Researcher: Which surface does this nanobody cover on the LytTr DNA-binding domain-containing protein from Mucilaginibacter?

Target: MKQLLNFGTDFSLGAEPDNKKIRLVIYKKDLELVCRKTTLMEIKRFLDSTEEKLFKGRLQLLKDHDHILIKAKNEVAGITTRQALYNYLASVS

Starting nanobody: EVQLQASGGGLVQPGGSLRLSCAASGITVSTVVMSWYRQAPGKQREVVATIQPDGNTTYQDSVEGRFTISRDMAKNTVYLQMNSLKPEDTAVYFCNAIRIRGPYKRYWGQGTQVTVSS

Backbone model:
């Protein structure tokens, strides 16, 4: 059973295998709102870097005061930490 | 008006314990993301523990197993239990609240000094 990263809000983050990549999905009230194809390597590189933002589309990851903000369509869907996001992605791959 | 009042800091020997408290008013701690941050001299402020509205907790690697974030809904208060304290834990500790439903907004409390010294 695929597990979601919940934020204690109406939003959650899912990650699905997609060939040699992963498909990140933001759900709002169990409905897919936005998605983004990426790799674990791309996300890891971002988390280990000084870059403040990853992705330019409707699903974005942003650093804010040592937290990682998850944005969907200009809304903050949730907040997590580098460690929590990394652990979630490792657990679903 | 949102106010976060952090307390419980002090001087403690290595291996000792302290419990920090963050009393909140103007928000309900179960509806926001609550965190403890710390800032050592000359360093950037870093998050050490976070508790989500649903109660899920996360910790910085260096404090996991030693620090515990918790909350008391009746007192609208968040705690940081710090055990097995080390000199590298010396910092000003800050309580932080993040409202993400509606407009995103971050609130900071005043810092409380924790000093771990032999």
């Amino acid at each position: 059973m695929k597990q979601l990263l919940n934020f204690g809000t109406d939003f959650s983050l899912g990650a699905e295998p997609d060939n040699k990549k992963i498909r990140l999905v933001i759900y709002k009230k169990d409905l897919e709102l936005v998605c983004r194809k990426t790799t674990l390597m791309e996300i890891k590189r971002f988390l280990d870097s000084t870059e403040e933002k990853l992705f330019k589309g409707r699903l974005q990851l942003l650093k804010d005061h040592d937290h990682i903000l998850i944005k969907a369509k200009n809304e903050v869907a949730g907040i997590t930490t580098r460690q929590a996001l990394y652990n979630y992605l490792a657990s679903v791959s | 008006e949102v106010q976060l009042q952090a307390s419980g800091g002090g001087l403690v020997q290595p291996g000792g314990s302290l419990r920090l408290s963050c009393a909140a008013s103007g928000i309900t701690v179960s509806t926001v993301v609550m965190s403890w941050y710390r800032q050592a001299p000359g360093k950037q402020r870093e998050v050490v523990a976070t508790i989500q509205p649903d109660g899920n907790t996360t910790y910085q690697d260096s404090v996991e197993g030693r620090f515990t974030i918790s909350r008391d809904m009746a007192k609208n208060t968040v705690y940081l239990q710090m055990n097995s304290l080390k000199p590298e834990d010396t910092a000003v500790y800050f309580c932080n609240a993040i409202r993400i439903r509606g407009p995103y907004k971050r609130y900071w409390g005043q810092g409380t000094q924790v000093t771990v010294s032999s």

Modeller: Numbering sequentially along each chain, it covers the target's strands around D64, H67, L69, V76 and I79, loops at F7–D10 and H65–D66, and helical Q83 and A84. Every structure and binding effect here is computed, not measured.

Researcher: Take S35→F in CDR1, with I98→T and I100→L in CDR3. S35 hydrogen-bonds to target H67; both isoleucines touch target I79, and I100 also T9 and V76. Is binding kept, gained or lost?

Modeller: Predicted binding drops. F35 and L100 meet I79, which T98 only grazes. The binder's S35 and T50 bonds to H67 vanish, as does Y37's hold on H65, possibly explaining the drop.

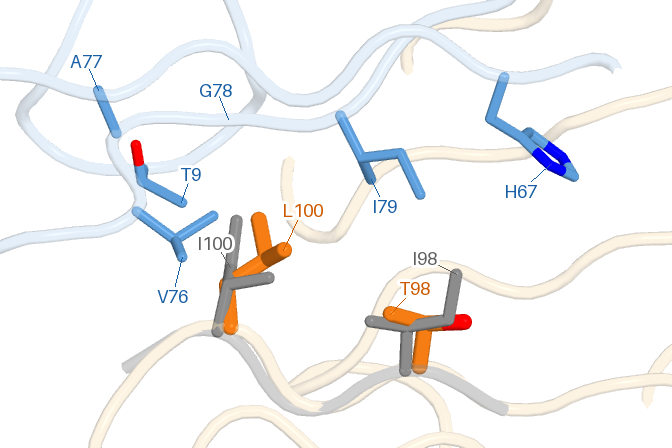
I100→L and I98→T near target V76 and I79, with old side chains gray, new ones orange and target residues blue. In every panel, a dashed line is a polar contact in that particular model; some don't hold up in repeat predictions, and the text doesn't count them.

Researcher: How does T50→S, Y104→H, R106→G rank? T50, in CDR2, bonds to target H67. In CDR3, Y104 bonds to target D64 and covers L69, V76 and I79, while R106 salt-bridges D64.

Modeller: Far below the parent sequence, with no reliable placement predicted. Stripping both partners of D64 may be costly.

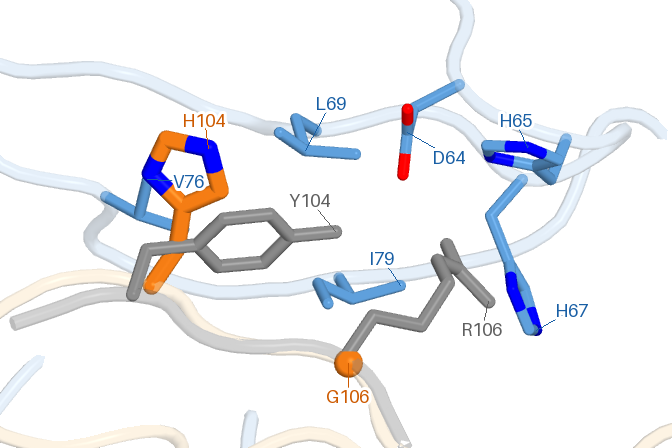
Y104→H and R106→G overlaid on the parent pose near target D64 and L69.

Researcher: Could Q52→F, T58→D, I98→V and R106→S boost binding? In CDR2, Q52 bonds to target I79's backbone and T58 touches A84; the others meet I79 and D64.

Modeller: No, predicted binding falls sharply, leaving the pose uncertain. Phenylalanine cannot make glutamine's hydrogen bond, though any of these mutations could be responsible.

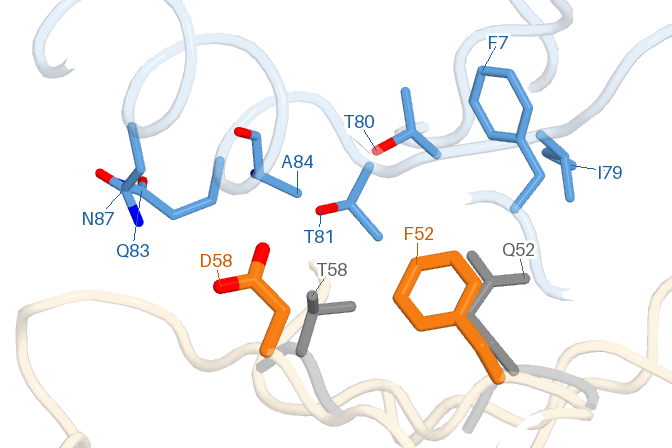
T58→D and Q52→F near target F7, I79 and A84.

Researcher: Does I98→S alone, shortening the side chain against target I79, help or harm?

Modeller: It helps in the prediction and becomes the parent sequence. S98 hardly reaches I79, and the S35–H67 bond and R106–H65 contact disappear. R106 now bonds to H67, but the contacts don't clearly explain the gain.

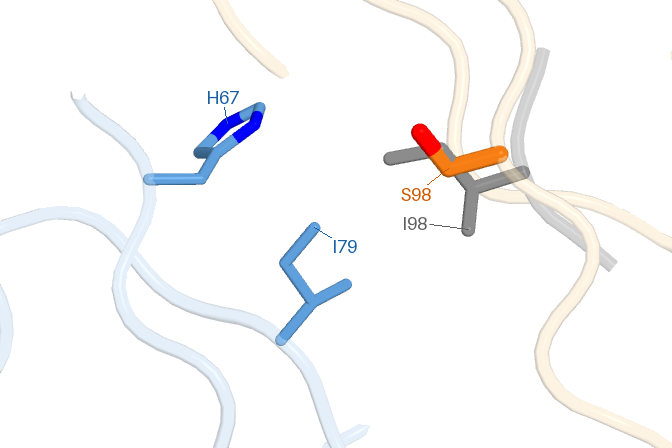
I98→S beside target H67 and I79.

Researcher: What is expected of D54→N, T58→S, I100→L and R106→I? D54, in CDR2, touches target G8, T58 grazes T81 and A84, I100 meets T9, V76 and G78, and R106 holds D64 and H67.

Modeller: A large loss, with no dependable pose. The first three changes are conservative, so I suspect the missing arginine.

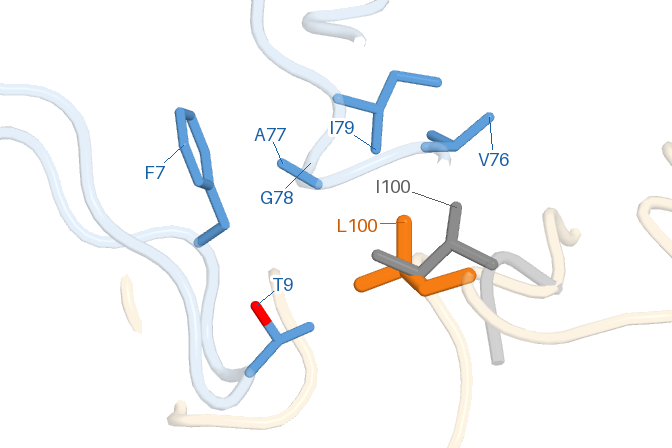
I100→L overlaid on the parent pose near target T9, V76 and G78.

Researcher: Where does R106→F alone rank, replacing that partner of target D64 and H67?

Modeller: Far lower in predicted binding, without a settled pose. This background apparently needs the arginine, whose charge and hydrogen bonds phenylalanine cannot supply.

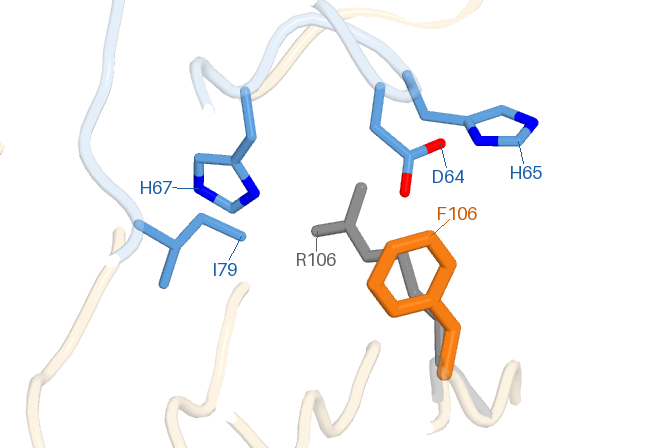
R106→F overlaid on the parent pose near target D64 and H67.

Researcher: Could R106→F boost binding if joined by D54→N, at the contact with target G8?

Modeller: No, it likely binds far worse, again without a convincing placement. Neutralizing position 54 doesn't compensate.

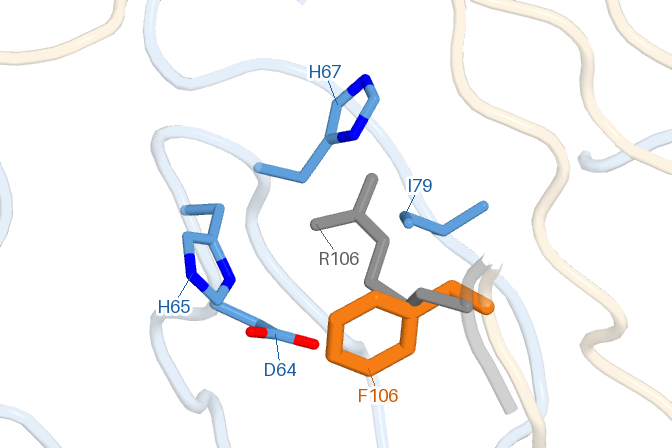
R106→F overlaid on the parent pose beside target D64 and H65.

Researcher: Do P53→T, S98→T and Y104→V help or harm? P53, in CDR2, touches target G8, S98 grazes I79, and Y104 meets D64, L69 and V76.

Modeller: They help predicted binding and are carried forward. T53 bonds to G8's backbone, T98 still grazes I79, V104 keeps only V76, and R106 gains a bond to H65. The new bonds may outweigh the lost tyrosine contacts.

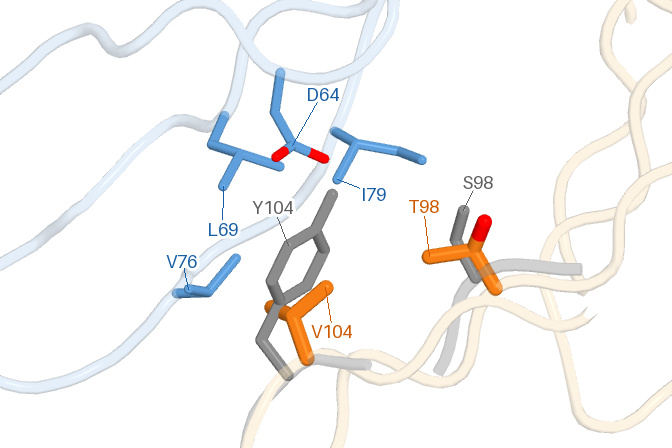
Y104→V and S98→T near target D64, V76 and I79.

Researcher: Would S35→T, T58→H, I100→Y and R106→G keep, gain or lose binding? In order, the old residues graze target H67, touch A84, meet G78 and I79, and hold D64, H65 and H67.

Modeller: They likely lose a great deal, and no clear pose emerges. Glycine beside V104 would leave D64 without either former partner.

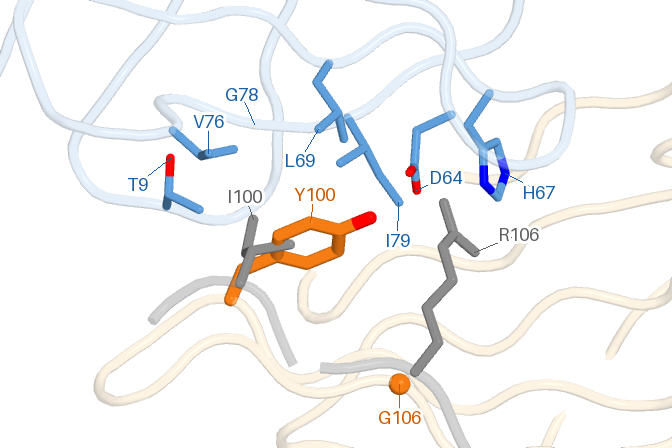
I100→Y and R106→G overlaid on the parent pose near target D64 and I79.

Researcher: How does S35→T, Q52→W, D54→T, Y59→R rank? S35 and CDR2's Y59 skim target H67 and Q83, Q52 meets F7 and I79's backbone, and D54 touches G8.

Modeller: Far below the parent sequence, with an uncertain predicted pose despite retaining R106. Tryptophan may be too bulky at 52, but nothing isolates it.

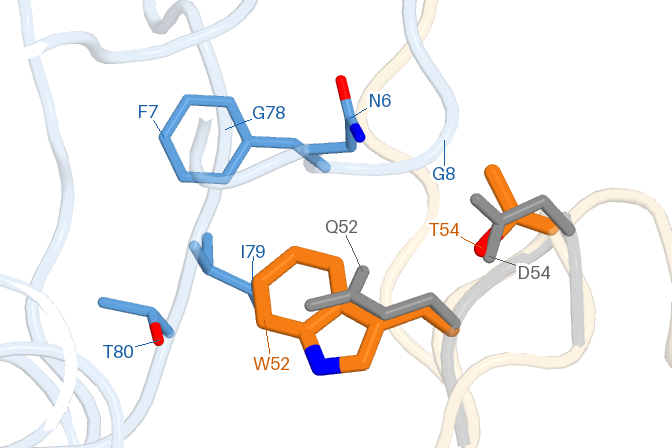
Q52→W and D54→T overlaid on the parent pose near target F7 and G8.

Researcher: Could V33→I, T58→I and R106→Y improve matters? V33, in CDR1, touches target I79, T58 touches A84, and R106 salt-bridges D64.

Modeller: No, expected binding drops steeply, with no trustworthy placement. The extra hydrophobic bulk seemingly fails to replace the salt bridge.

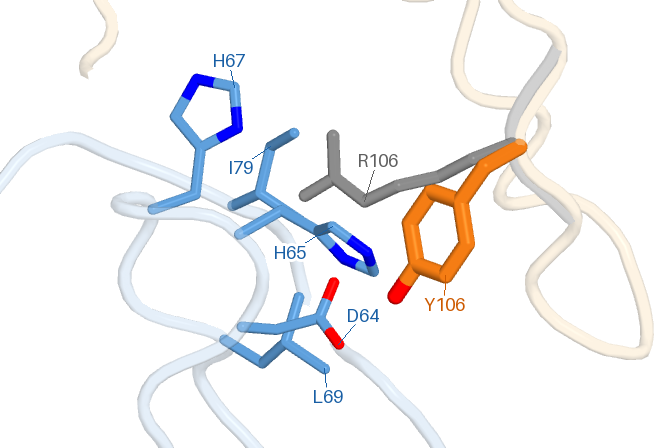
R106→Y overlaid on the parent pose near target D64 and H67.

Researcher: Do Q52→W, T98→Y and R106→H help or harm? Q52 bonds to target I79, T98 skims it, and R106 pairs with D64.

Modeller: They do heavy harm in the prediction, leaving the pose unresolved. The larger rings might crowd I79, and histidine is usually uncharged.

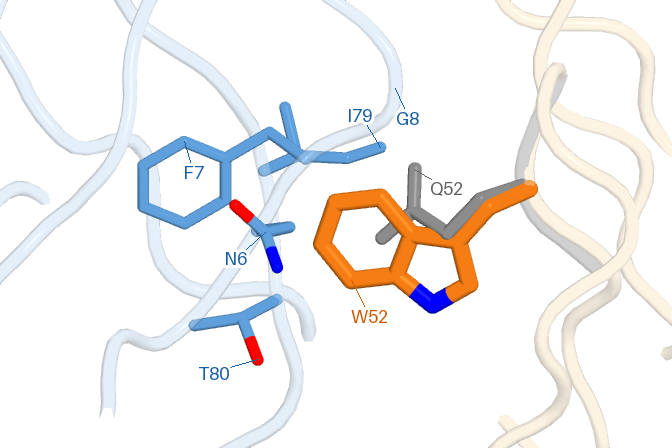
Q52→W overlaid on the parent pose near target F7 and I79.

Researcher: What is expected of T53→G, T58→Y, Y59→R and R106→Y, where the old residues meet target G8, A84, Q83 and D64 respectively?

Modeller: A likely loss. Y58 spreads over L5, T80, T81 and A84 and bonds to N6's backbone, Y106 bonds to D64, and R59 skims Q83. But G53 makes no steady contact, and framework Y37 and W108 stop resting against H65, perhaps outweighing those additions.

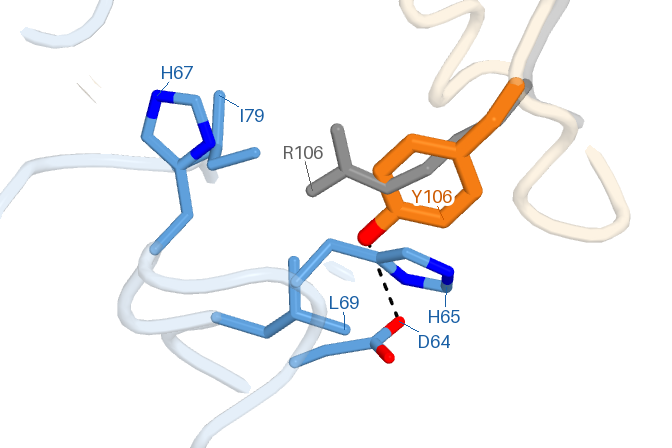
R106→Y near target D64 and H65.

Researcher: And how does T53→G, D54→N, R106→Y rank, altering the contacts with target G8 and D64?

Modeller: Far lower, with no firm pose predicted. Comparison with the previous mutant hints that Y58 helped hold that one in place.

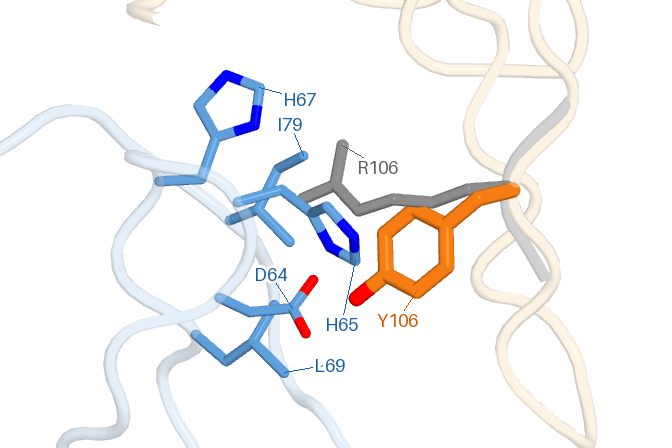
R106→Y overlaid on the parent pose beside target D64 and H65.

Researcher: Could T53→I, D54→N, I100→L and V104→Y boost binding? T53 and D54 meet target G8, I100 touches G78 and I79, and V104 touches V76.

Modeller: Yes, they likely do, giving a new parent sequence. I53 grazes G8, N54 touches it, and L100 covers V76 and I79. Y104 regains D64 and L69, and CDR3's R101 salt-bridges target D10. These gains may outweigh lost contacts with A84 and H65, though no mutation earns sole credit.

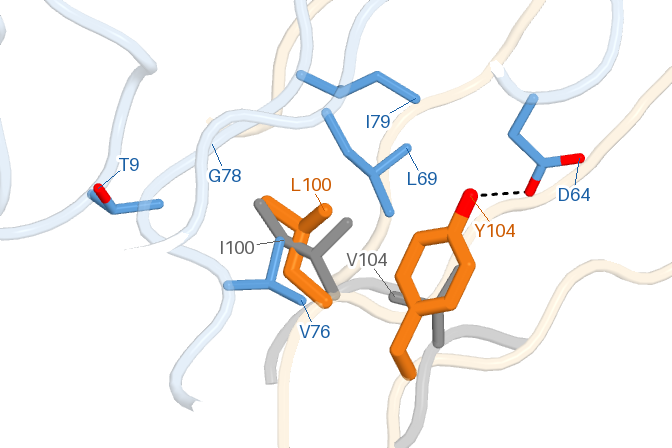
I100→L and V104→Y near target D64, L69, V76 and I79.

Researcher: Do I53→P and L100→I help or harm? I53 skims target G8, and L100 covers V76 and I79.

Modeller: They harm predicted binding, although P53 rests on G8 and I100 adds T9 and G78. Binder R101 now approaches target K28, so charge repulsion may contribute.

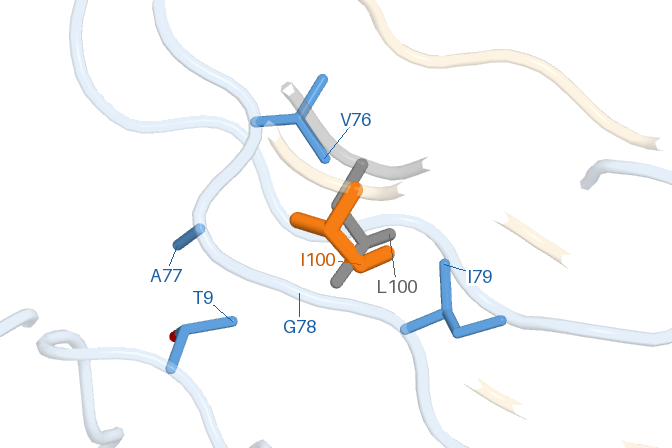
L100→I near target T9, V76, G78 and I79.

Researcher: Would T98→I with R106→F keep, gain or lose binding? T98 touches target I79, and R106 holds D64 and H67.

Modeller: They likely gain, and both are carried forward. I98 lies against H67 and I79, F106 against D64, H65 and I79, and Y37 switches its backbone bond from H65 to D66. Phenylalanine fared badly alongside S98, so it may need isoleucine to complete a hydrophobic cluster, although other positions also differ.

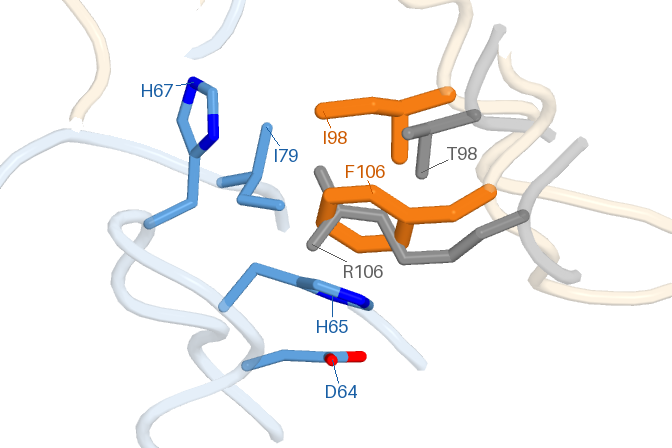
R106→F and T98→I near target D64, H65, H67 and I79.

Researcher: How does F106→R rank, replacing the ring against target D64, H65 and I79?

Modeller: Far below the parent sequence in predicted binding. The D64 salt bridge returns, but I98 loses H67 and Y37 loses D66. In this background, the ring's fit apparently matters more than charge pairing.

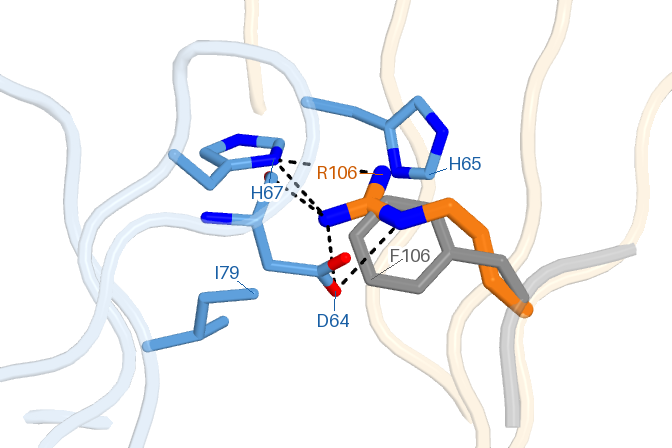
F106→R near target D64, H65, H67 and I79.

Researcher: Which design is best overall, and what does this target want?

Modeller: The best carries P53→I, D54→N, I100→L and R106→F. It has a confidently modelled interface and is predicted to bind far better than the start.

Final nanobody: EVQLQASGGGLVQPGGSLRLSCAASGITVSTVVMSWYRQAPGKQREVVATIQINGNTTYQDSVEGRFTISRDMAKNTVYLQMNSLKPEDTAVYFCNAIRLRGPYKFYWGQGTQVTVSS

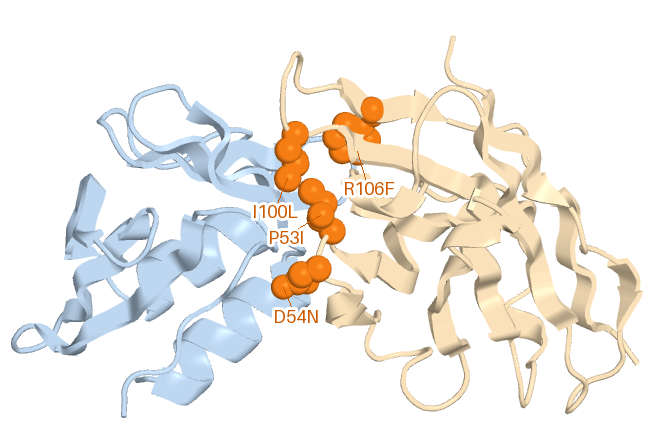
The final complex, target pale blue and binder pale orange, with side chains differing from the start as orange spheres.

The predictions favor hydrophobic binder residues V33, I98, L100 and F106 around target I79, with Y104 covering L69 and V76 and hydrogen-bonding to D64. Polar groups matter alongside them: Y37 bonds to target D66 and H67, T50 to H67, and Q52 to I79's backbone. Framework V47 and W108 support the target's H65–D66 loop.

Choose positions 98 and 106 together: serine or threonine at 98 is favored with arginine, and isoleucine with phenylalanine. Avoid removing the arginine while 98 is small and polar. Aromatics at 52 and glycine at 53 or 106 also look unfavorable, though they appear only alongside other mutations.